The target is a YjbQ family protein from Scytonemataceae.

Target sequence: MPIVNHFIEIETKQGINIHNITLQIQELIESTSIKNGQALVFSRHTTTALAINEYEERLLQDVKVYLHKLAPESDRYLHNDLHLRENIPPDEPMNAHSHLMAMTLSTSEVIPIVDGKLALGTYQSVLFFELDGPRKRTIFCQISGES

Starting antibody Fv, with heavy (HC) and light (LC) chains each numbered sequentially: VH: EVQLVQSGPELKKPGASVKVSCKASGYTFSNSNFNWVRQAPGQGLEWMGWIIARSALPTYADDFKGRFVFSLDTSVSTAYLQISSLKAEDTAVYYCEREGYETNWGQGTLVTVSS VL: DIQVTQSPSSLSASVGDRVTITCITSTDIELRLNWYQQKPGKVPKLLISGASKLLPGVPSRFSGSGSGTDFTLTISSLQPEDVATYYCLQYYKGQATFGQGTKVEIK

Computed backbone of the complex, before any changes:
């Protein structure tokens, strides 16, 4: 069974920003001979996340409000006690809220591939969440299946 | 080396305004947050609040909601404390303090309010 | 805001004495308490964070203990250079409050 590995690289903006990566994954599938199988999408960072949801501007604003409600930036978090942490860079950011937001979402998604296409519903998009931007981010795509 | 350099002493009349600056260097400005701390002559330390460097989102202690405003200018890596409608009771040394891997204090700014 | 009661307000002790300073908070703050030292004419210096963790370069005669609402700073053997005012700071959930301070003097 063939396995194809690929990285998607994204330069993100400050704060929370949500990227629709559905088309990029579909283009990757089309560049392979795989017709039936699965696409594994994996976020390689602790302050990013993946979710499958509707890509609609007003909903995305509601999601940002919701995430800030769950993990307010203005709270004091133990992870931000940088002087108590060992073996960290001297310029480590105070971003505990971003880690908590990432934990309430998902690190990976697995989408079936049927007849060369992501088997998504009409309103489903694969969304990549930057929670601590701006950063250069790497998303790992592993496509496996049969032609 | 991390440094926080505050503006010089201020002598003001009641009812005036003052803006204290705290210029940061030696680190990425947006990676650390700033506390403001007041110490009246012969008195203890008072936490006034803090400002999130990445979002410029301030939080004020209850006693400092109103006349006290925290702000940032990232282009010059500087945090500000503005005090309006100054009262004699505002006479104090005002410190900025950076929360980060190292804890760093500015040298303090004496604001004197007298008629 | 969370209230912090620090005691005593001042103390006088001999070199070598054990010194104990306490802070009591109005609500459970877990371990989110710092201890600062301020010598006359100087900026405050952080000694202990997270109730008990000594910062680098702080002499081992300083120790912190407690959790919840009751916290203690101990100087096991007071030295002349320890003459200062000591403050606790609670930093629970987006807010912080200093204790009133304890002035430590040598007899």
């Amino acid at each position: 069974m063939p396995i194809v590995n690929h990285f998607i690289e994204i330069e993100t903006k400050q704060g929370i920003n949500i990227h629709n990566i559905t088309l990029q994954i579909q283009e990757l599938i089309e560049s392979t001979s795989i017709k039936n199988g699965q696409a594994l999408v994996f976020s390689r960072h602790t302050t990013t996340a993946l979710a499958i949801n509707e890509y609609e501007e007003r909903l995305l604003q509601d999601v940002k409000v919701y995430l800030h409600k769950l993990a307010p930036e203005s709270d004091r978090y133990l992870h931000n006690d940088l002087h108590l942490r060992e073996n960290i860079p001297p310029d480590e950011p105070m971003n505990a809220h971003s880690h908590l937001m990432a934990m309430t979402l998902s690190t990976s998604e697995v989408i079936p591939i049927v007849d060369g296409k992501l088997a998504l519903g009409t309103y489903q998009s694969v969304l990549f969440f930057e929670l601590d931007g701006p950063r250069k981010r790497t998303i790992f795509c592993q496509i496996s299946g049969e032609s | 080396e991390v440094q926080l350099v505050q503006s010089g002493p201020e002598l003001k009349k009641p009812g005036a305004s003052v803006k204290v600056s705290c210029k940061a260097s030696g680190y990425t400005f947006s990676n650390s947050n700033f506390n403001w701390v007041r110490q009246a002559p012969g008195q203890g330390l008072e936490w006034m609040g803090w400002i999130i460097a990445r979002s410029a989102l301030p939080t004020y202690a209850d006693d400092f909601k109103g006349r006290f405003v925290f702000s940032l200018d990232t282009s010059v890596s500087t945090a500000y404390l503005q005090i309006s409608s100054l009262k004699a009771e505002d006479t104090a040394v005002y410190y900025c303090e950076r929360e980060g891997y190292e804890t760093n204090w500015g040298q303090g700014t004496l604001v004197t309010v007298s008629s | 805001d969370i209230q912090v009661t620090q005691s005593p307000s001042s103390l006088s002790a001999s070199v070598g004495d054990r010194v104990t300073i306490t802070c009591i908070t109005s609500t459970d703050i877990e371990l989110r308490l710092n201890w600062y030292q301020q010598k006359p004419g100087k900026v405050p210096k952080l000694l202990i964070s997270g109730a008990s963790k000594l910062l680098p370069g702080v002499p081992s005669r300083f120790s912190g203990s407690g959790s919840g609402t009751d916290f203690t700073l101990t100087i096991s053997s007071l030295q002349p250079e320890d003459v200062a005012t000591y403050y606790c700071l609670q930093y629970y959930k987006g807010q912080a409050t200093f204790g009133q301070g304890t002035k430590v003097e040598i007899k």

All structures and binding effects described here are computed predictions, and none has been measured.

The first variant changes HC Y to W at position 101 in CDR-H3, where the tyrosine rests against target L82, I88 and P90. The change is predicted to be tolerated, ranking about level with the starting design, which remains the template. Tryptophan retains only the P90 contact, so the larger ring seems to add nothing useful.

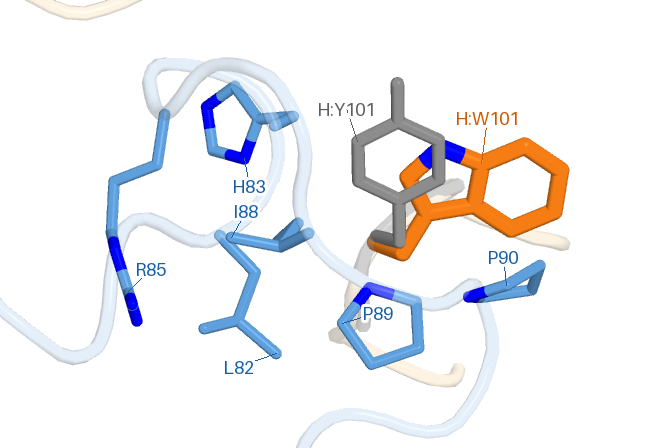
HC Y to W at position 101 near target L82, I88 and P90, with the old side chain gray, the new one orange and target residues blue. Only one of the repeated predictions is pictured each time, with dashes for its possible hydrogen bonds; the discussion ignores those that don't recur across predictions.

Next, HC E to T at position 99 (CDR-H3) is paired with LC S to N at position 49 (framework). E99 forms a salt bridge with target R76 and touches M94, while S49 hydrogen-bonds to target H83 and lies against H83 and L84. The variant ranks worse. Its placement on the target is uncertain, leaving no contacts to interpret. Losing the charge that pairs with R76 is a plausible cause, though N49 may contribute.

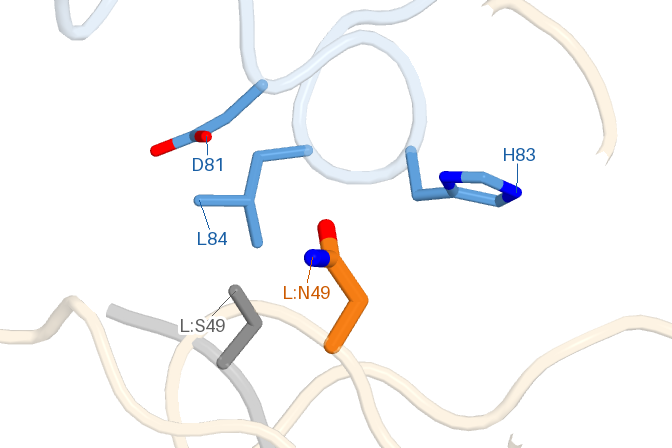
LC S to N at position 49, beside target D81, H83 and L84.

Another variant combines HC I to L at position 52 (CDR-H2) with HC Y to G at position 101. I52 contacts target E73, and Y101 covers target L82, I88 and P90. The result is a predicted loss. No reliable binding arrangement emerges. Glycine cannot cover that nonpolar patch and may loosen the loop, but its effect cannot be separated from leucine's.

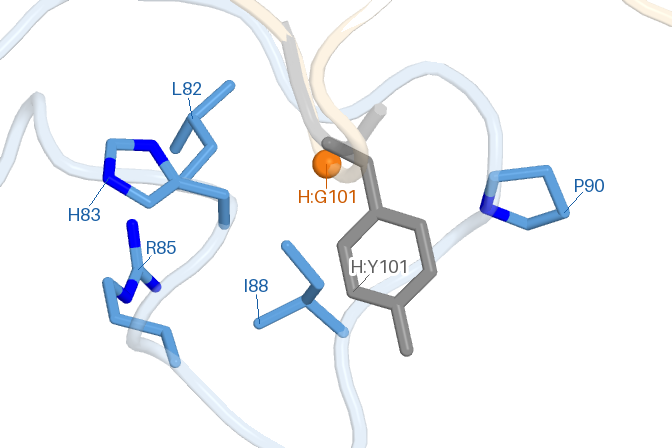
HC Y to G at position 101, near target L82, I88 and P90.

HC L to W at position 57 (CDR-H2) comes with LC S to N at position 49. L57 only grazes target S74, and S49 meets target H83 and L84. Together they are predicted to be damaging. The complex is again poorly defined. N49 appears in both this loss and an earlier one, which casts suspicion on it without isolating it.

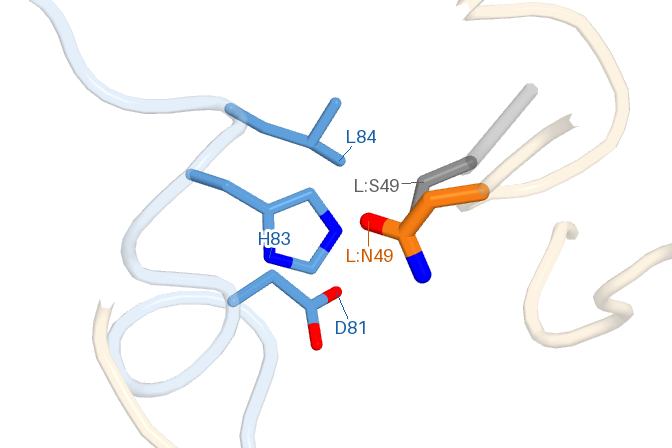
LC S to N at position 49, with target D81, H83 and L84.

The next changes are HC Y to R at position 101 and LC R to F at position 32 (CDR-L1). Y101 lies on target L82, I88 and P90, while R32 hydrogen-bonds to the target R76 backbone and touches L78. This variant ranks better and becomes the template.

R101 contacts target I88 and P90 and hydrogen-bonds to the backbone of I88 and P89. F32 settles against target R76, Y77 and L78. LC K93 also engages target D75 and the R76 backbone, although HC T28 and N31 lose hydrogen bonds to target D91, and HC E99 now sits near the like-charged target D81. Arginine's long chain and polar tip may suit a nonpolar loop with exposed carbonyls, and phenylalanine removes a positive charge near R76. Either could account for the improvement.

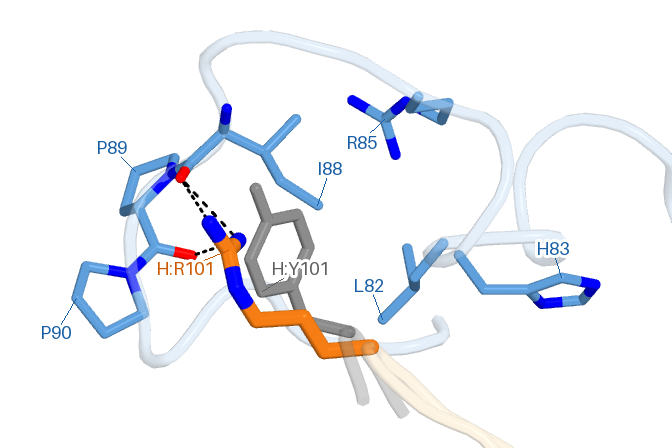
HC Y to R at position 101, beside target I88, P89 and P90.

HC R to Y at position 101 is then combined with LC Y to R at position 91 (CDR-L3). R101 bonds to the target I88 and P89 backbone, and Y91 touches target R76 and D81, hydrogen-bonding to the latter. A large predicted loss follows. Y101 contacts I88 and P90 without the backbone bonds, R91 puts positive charge beside R76, and HC N35 and W50 both lose their contacts with R76. Repulsion around this target arginine probably compounds the reversion at 101.

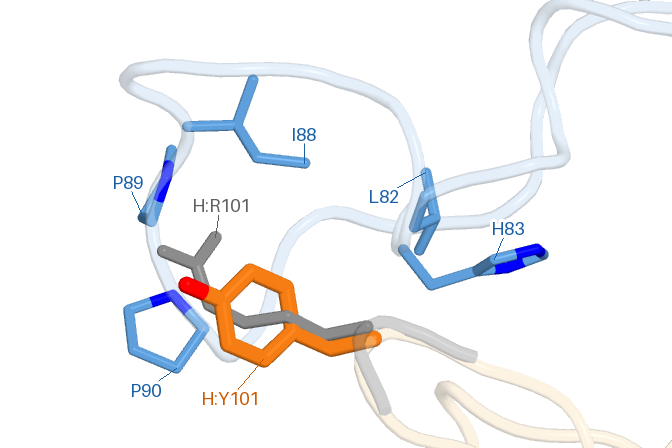
HC R to Y at position 101, near target I88, P89 and P90.

LC L to V at position 31 (CDR-L1) replaces a residue with no consistent target contact. The ranking hardly moves, and the template stays. Valine touches target L78, apparently too peripherally to matter.

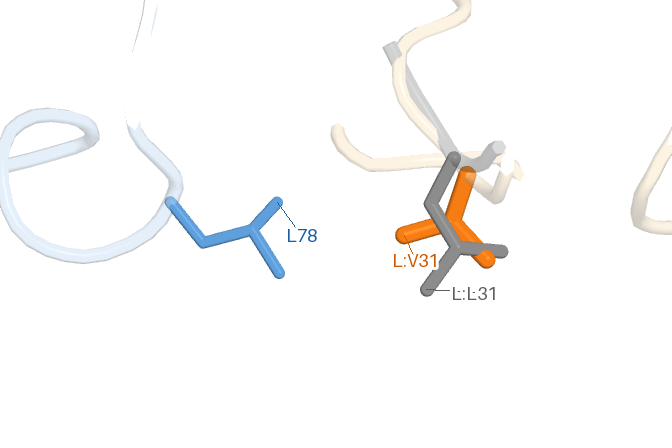
LC L to V at position 31, next to target L78.

The following variant has HC R to M at position 54 (CDR-H2) and HC G to S at position 100 (CDR-H3). R54 forms a salt bridge with target D132, bonds to the D132 and G133 backbone, and uses its own backbone to bond to target Q14. G100 lightly brushes target L82, H83 and M94. The pair ranks far worse. The binder has no dependable modelled position. Methionine cannot supply arginine's charge or side-chain hydrogen bonds, and serine may crowd the loop or alter its shape.

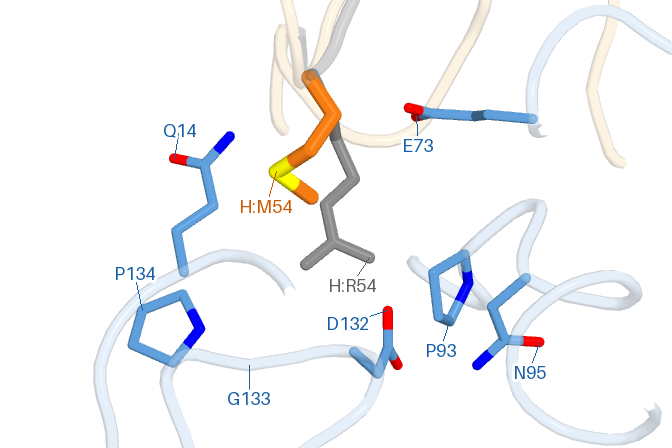
HC R to M at position 54, near target Q14, D132 and G133.

HC L to M at position 57 alters a side chain that scarcely reaches target S74. This is predicted to be neutral and is not kept. Methionine rests on S74, but a nonpolar contact with a small polar residue probably offers little.

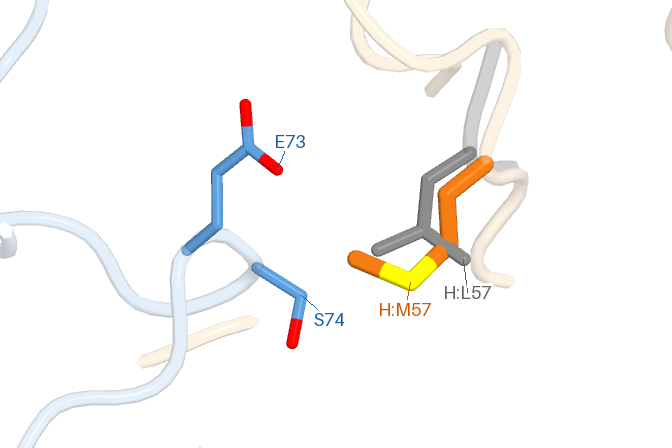
HC L to M at position 57, beside target E73 and S74.

LC G to S at position 94 (CDR-L3) replaces a glycine that skims target S74, D75 and R76. It gives a predicted gain and enters the template. Serine sits against S74, and new backbone hydrogen bonds run from LC K93 to target R76 and from HC G100 to target H83. Since this change acts alone, the gain is its own, perhaps because serine steadies the loop while filling a small gap.

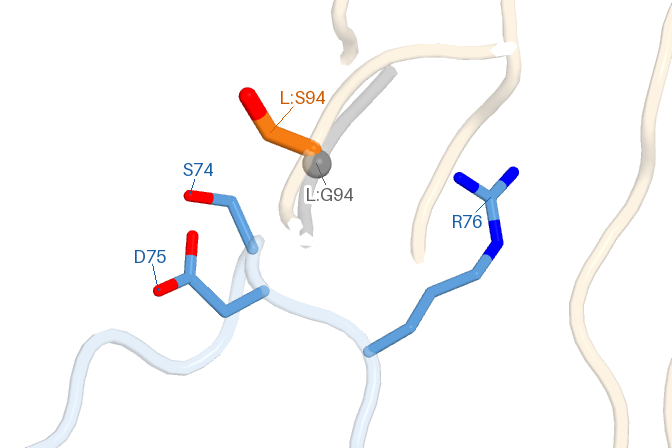
LC G to S at position 94, alongside target S74, D75 and R76.

Next door is LC Q to T at position 95, where the backbone hydrogen-bonds to target R76. The variant ranks about the same, leaving the template unchanged. Threonine preserves the bond, as expected for a contact made by the main chain.

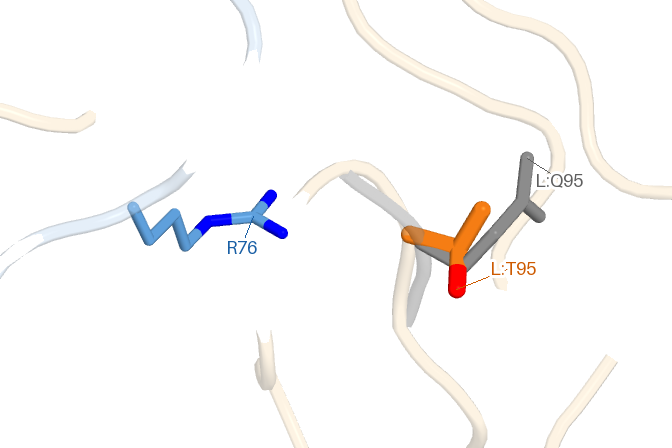
LC Q to T at position 95, next to target R76.

HC W to Q at position 50 (CDR-H2) accompanies LC K to H at position 93 (CDR-L3). W50 lies against target R76, while K93 touches target D75 and bonds to R76 through its backbone. The combination is predicted to be damaging. H93 keeps those contacts and adds a hydrogen bond to D75, but Q50 hardly reaches R76. The HC N35 hydrogen bond and HC E99 salt bridge to R76 also disappear. The tryptophan ring may help hold this arginine in place, although neither change is tested alone.

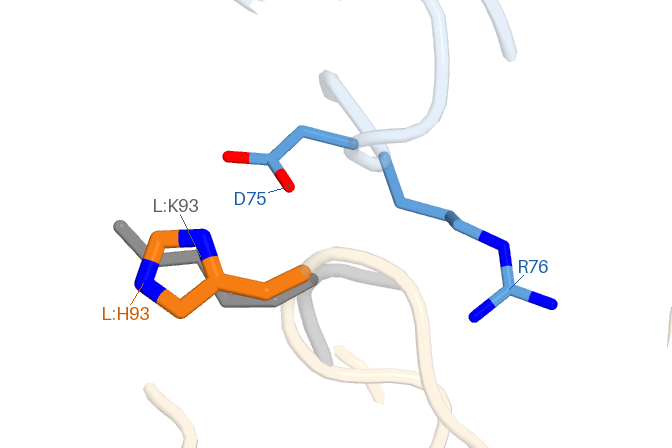
LC K to H at position 93, beside target D75 and R76.

Another pairing is HC N to D at position 31 (CDR-H1) with LC S to H at position 49. N31 touches target D91 and bonds to its backbone, and S49 engages target H83 and L84. The changes are predicted to be tolerated, with no advantage, and are not retained. D31 loses D91, and HC N35 loses its bond to target R76. H49 hydrogen-bonds to target D81 and contacts H83, so gains and losses may cancel. Position 49 evidently has room for more than serine.

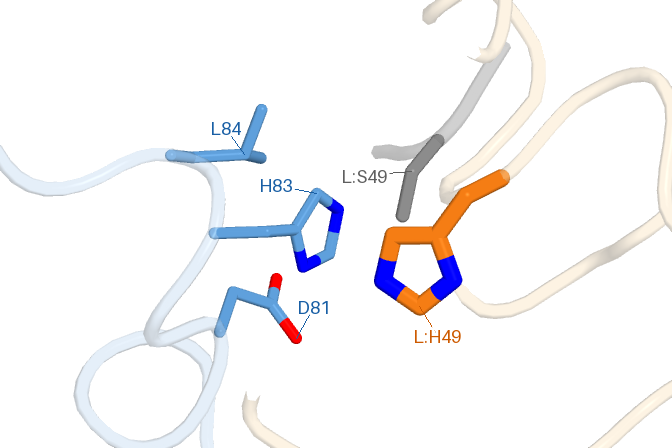
LC S to H at position 49, near target D81, H83 and L84.

HC R to G at position 101 is tried with LC S to G at position 94. R101 contacts target L82 and I88 and bonds to the I88 and P89 backbone, while S94 touches target S74. The predicted loss is large. Both glycines make only glancing contact, and a backbone bond from HC G100 to target H83 vanishes. Undoing the favorable serine probably explains part of the drop, and the missing arginine may explain the rest.

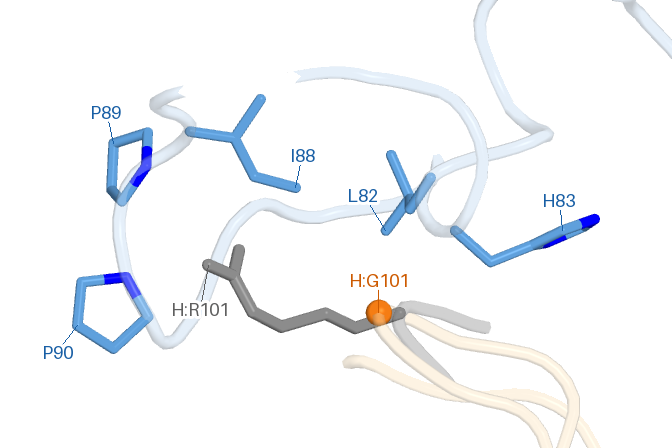
HC R to G at position 101, near target L82, I88 and P89.

HC A to V at position 53 (CDR-H2) is combined with HC T to I at position 103 (CDR-H3). A53 has no lasting target contact, and T103 just reaches target H83. The pair is predicted to be advantageous and becomes the template. I103 rests against H83, while LC S49 gives up its packing there but keeps its hydrogen bond. V53 still makes no steady contact. Better nonpolar cover of the histidine ring is a likely reason, though valine could help indirectly by shaping its loop.

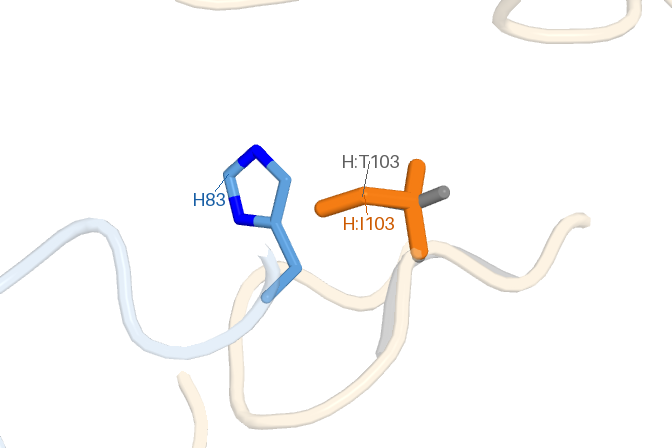
HC T to I at position 103, beside target H83.

This template is the best design overall. It carries HC V53, R101 and I103 with LC F32 and S94, ranks far better than the start, and has a confidently predicted interface.

Final sequence: VH: EVQLVQSGPELKKPGASVKVSCKASGYTFSNSNFNWVRQAPGQGLEWMGWIIVRSALPTYADDFKGRFVFSLDTSVSTAYLQISSLKAEDTAVYYCEREGREINWGQGTLVTVSS VL: DIQVTQSPSSLSASVGDRVTITCITSTDIELFLNWYQQKPGKVPKLLISGASKLLPGVPSRFSGSGSGTDFTLTISSLQPEDVATYYCLQYYKSQATFGQGTKVEIK

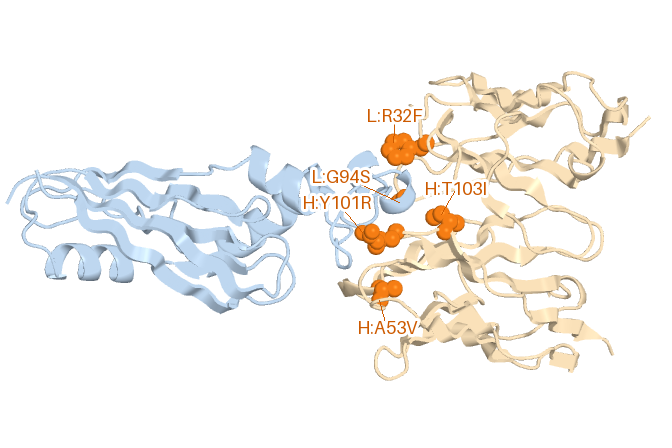
The final complex, with the target pale blue, the binder pale orange and side chains that differ from the start shown as orange spheres.

The predictions favor a binder that surrounds target R76: an acid at HC 99, a hydrogen-bonding partner at HC 35, and aromatic rings at HC 50, LC 32 and LC 91. LC 93 and 95 add backbone bonds, and serine suits LC 94 better than glycine. Elsewhere, the preferred designs have arginine at HC 54 for target D132, arginine at HC 101 for the target I88 and P89 backbone, and a nonpolar side chain at HC 103 against target H83.

The predictions argue against placing positive charge beside target R76, removing its acidic or aromatic partners, or stripping the side chains at HC 54 and 101 of their hydrogen-bond donors. Asparagine at LC 49 is also suspect. These cautions all rest on paired changes, so the individual causes remain inferred. Extra nonpolar contact at HC 57 or LC 31 brings no predicted benefit.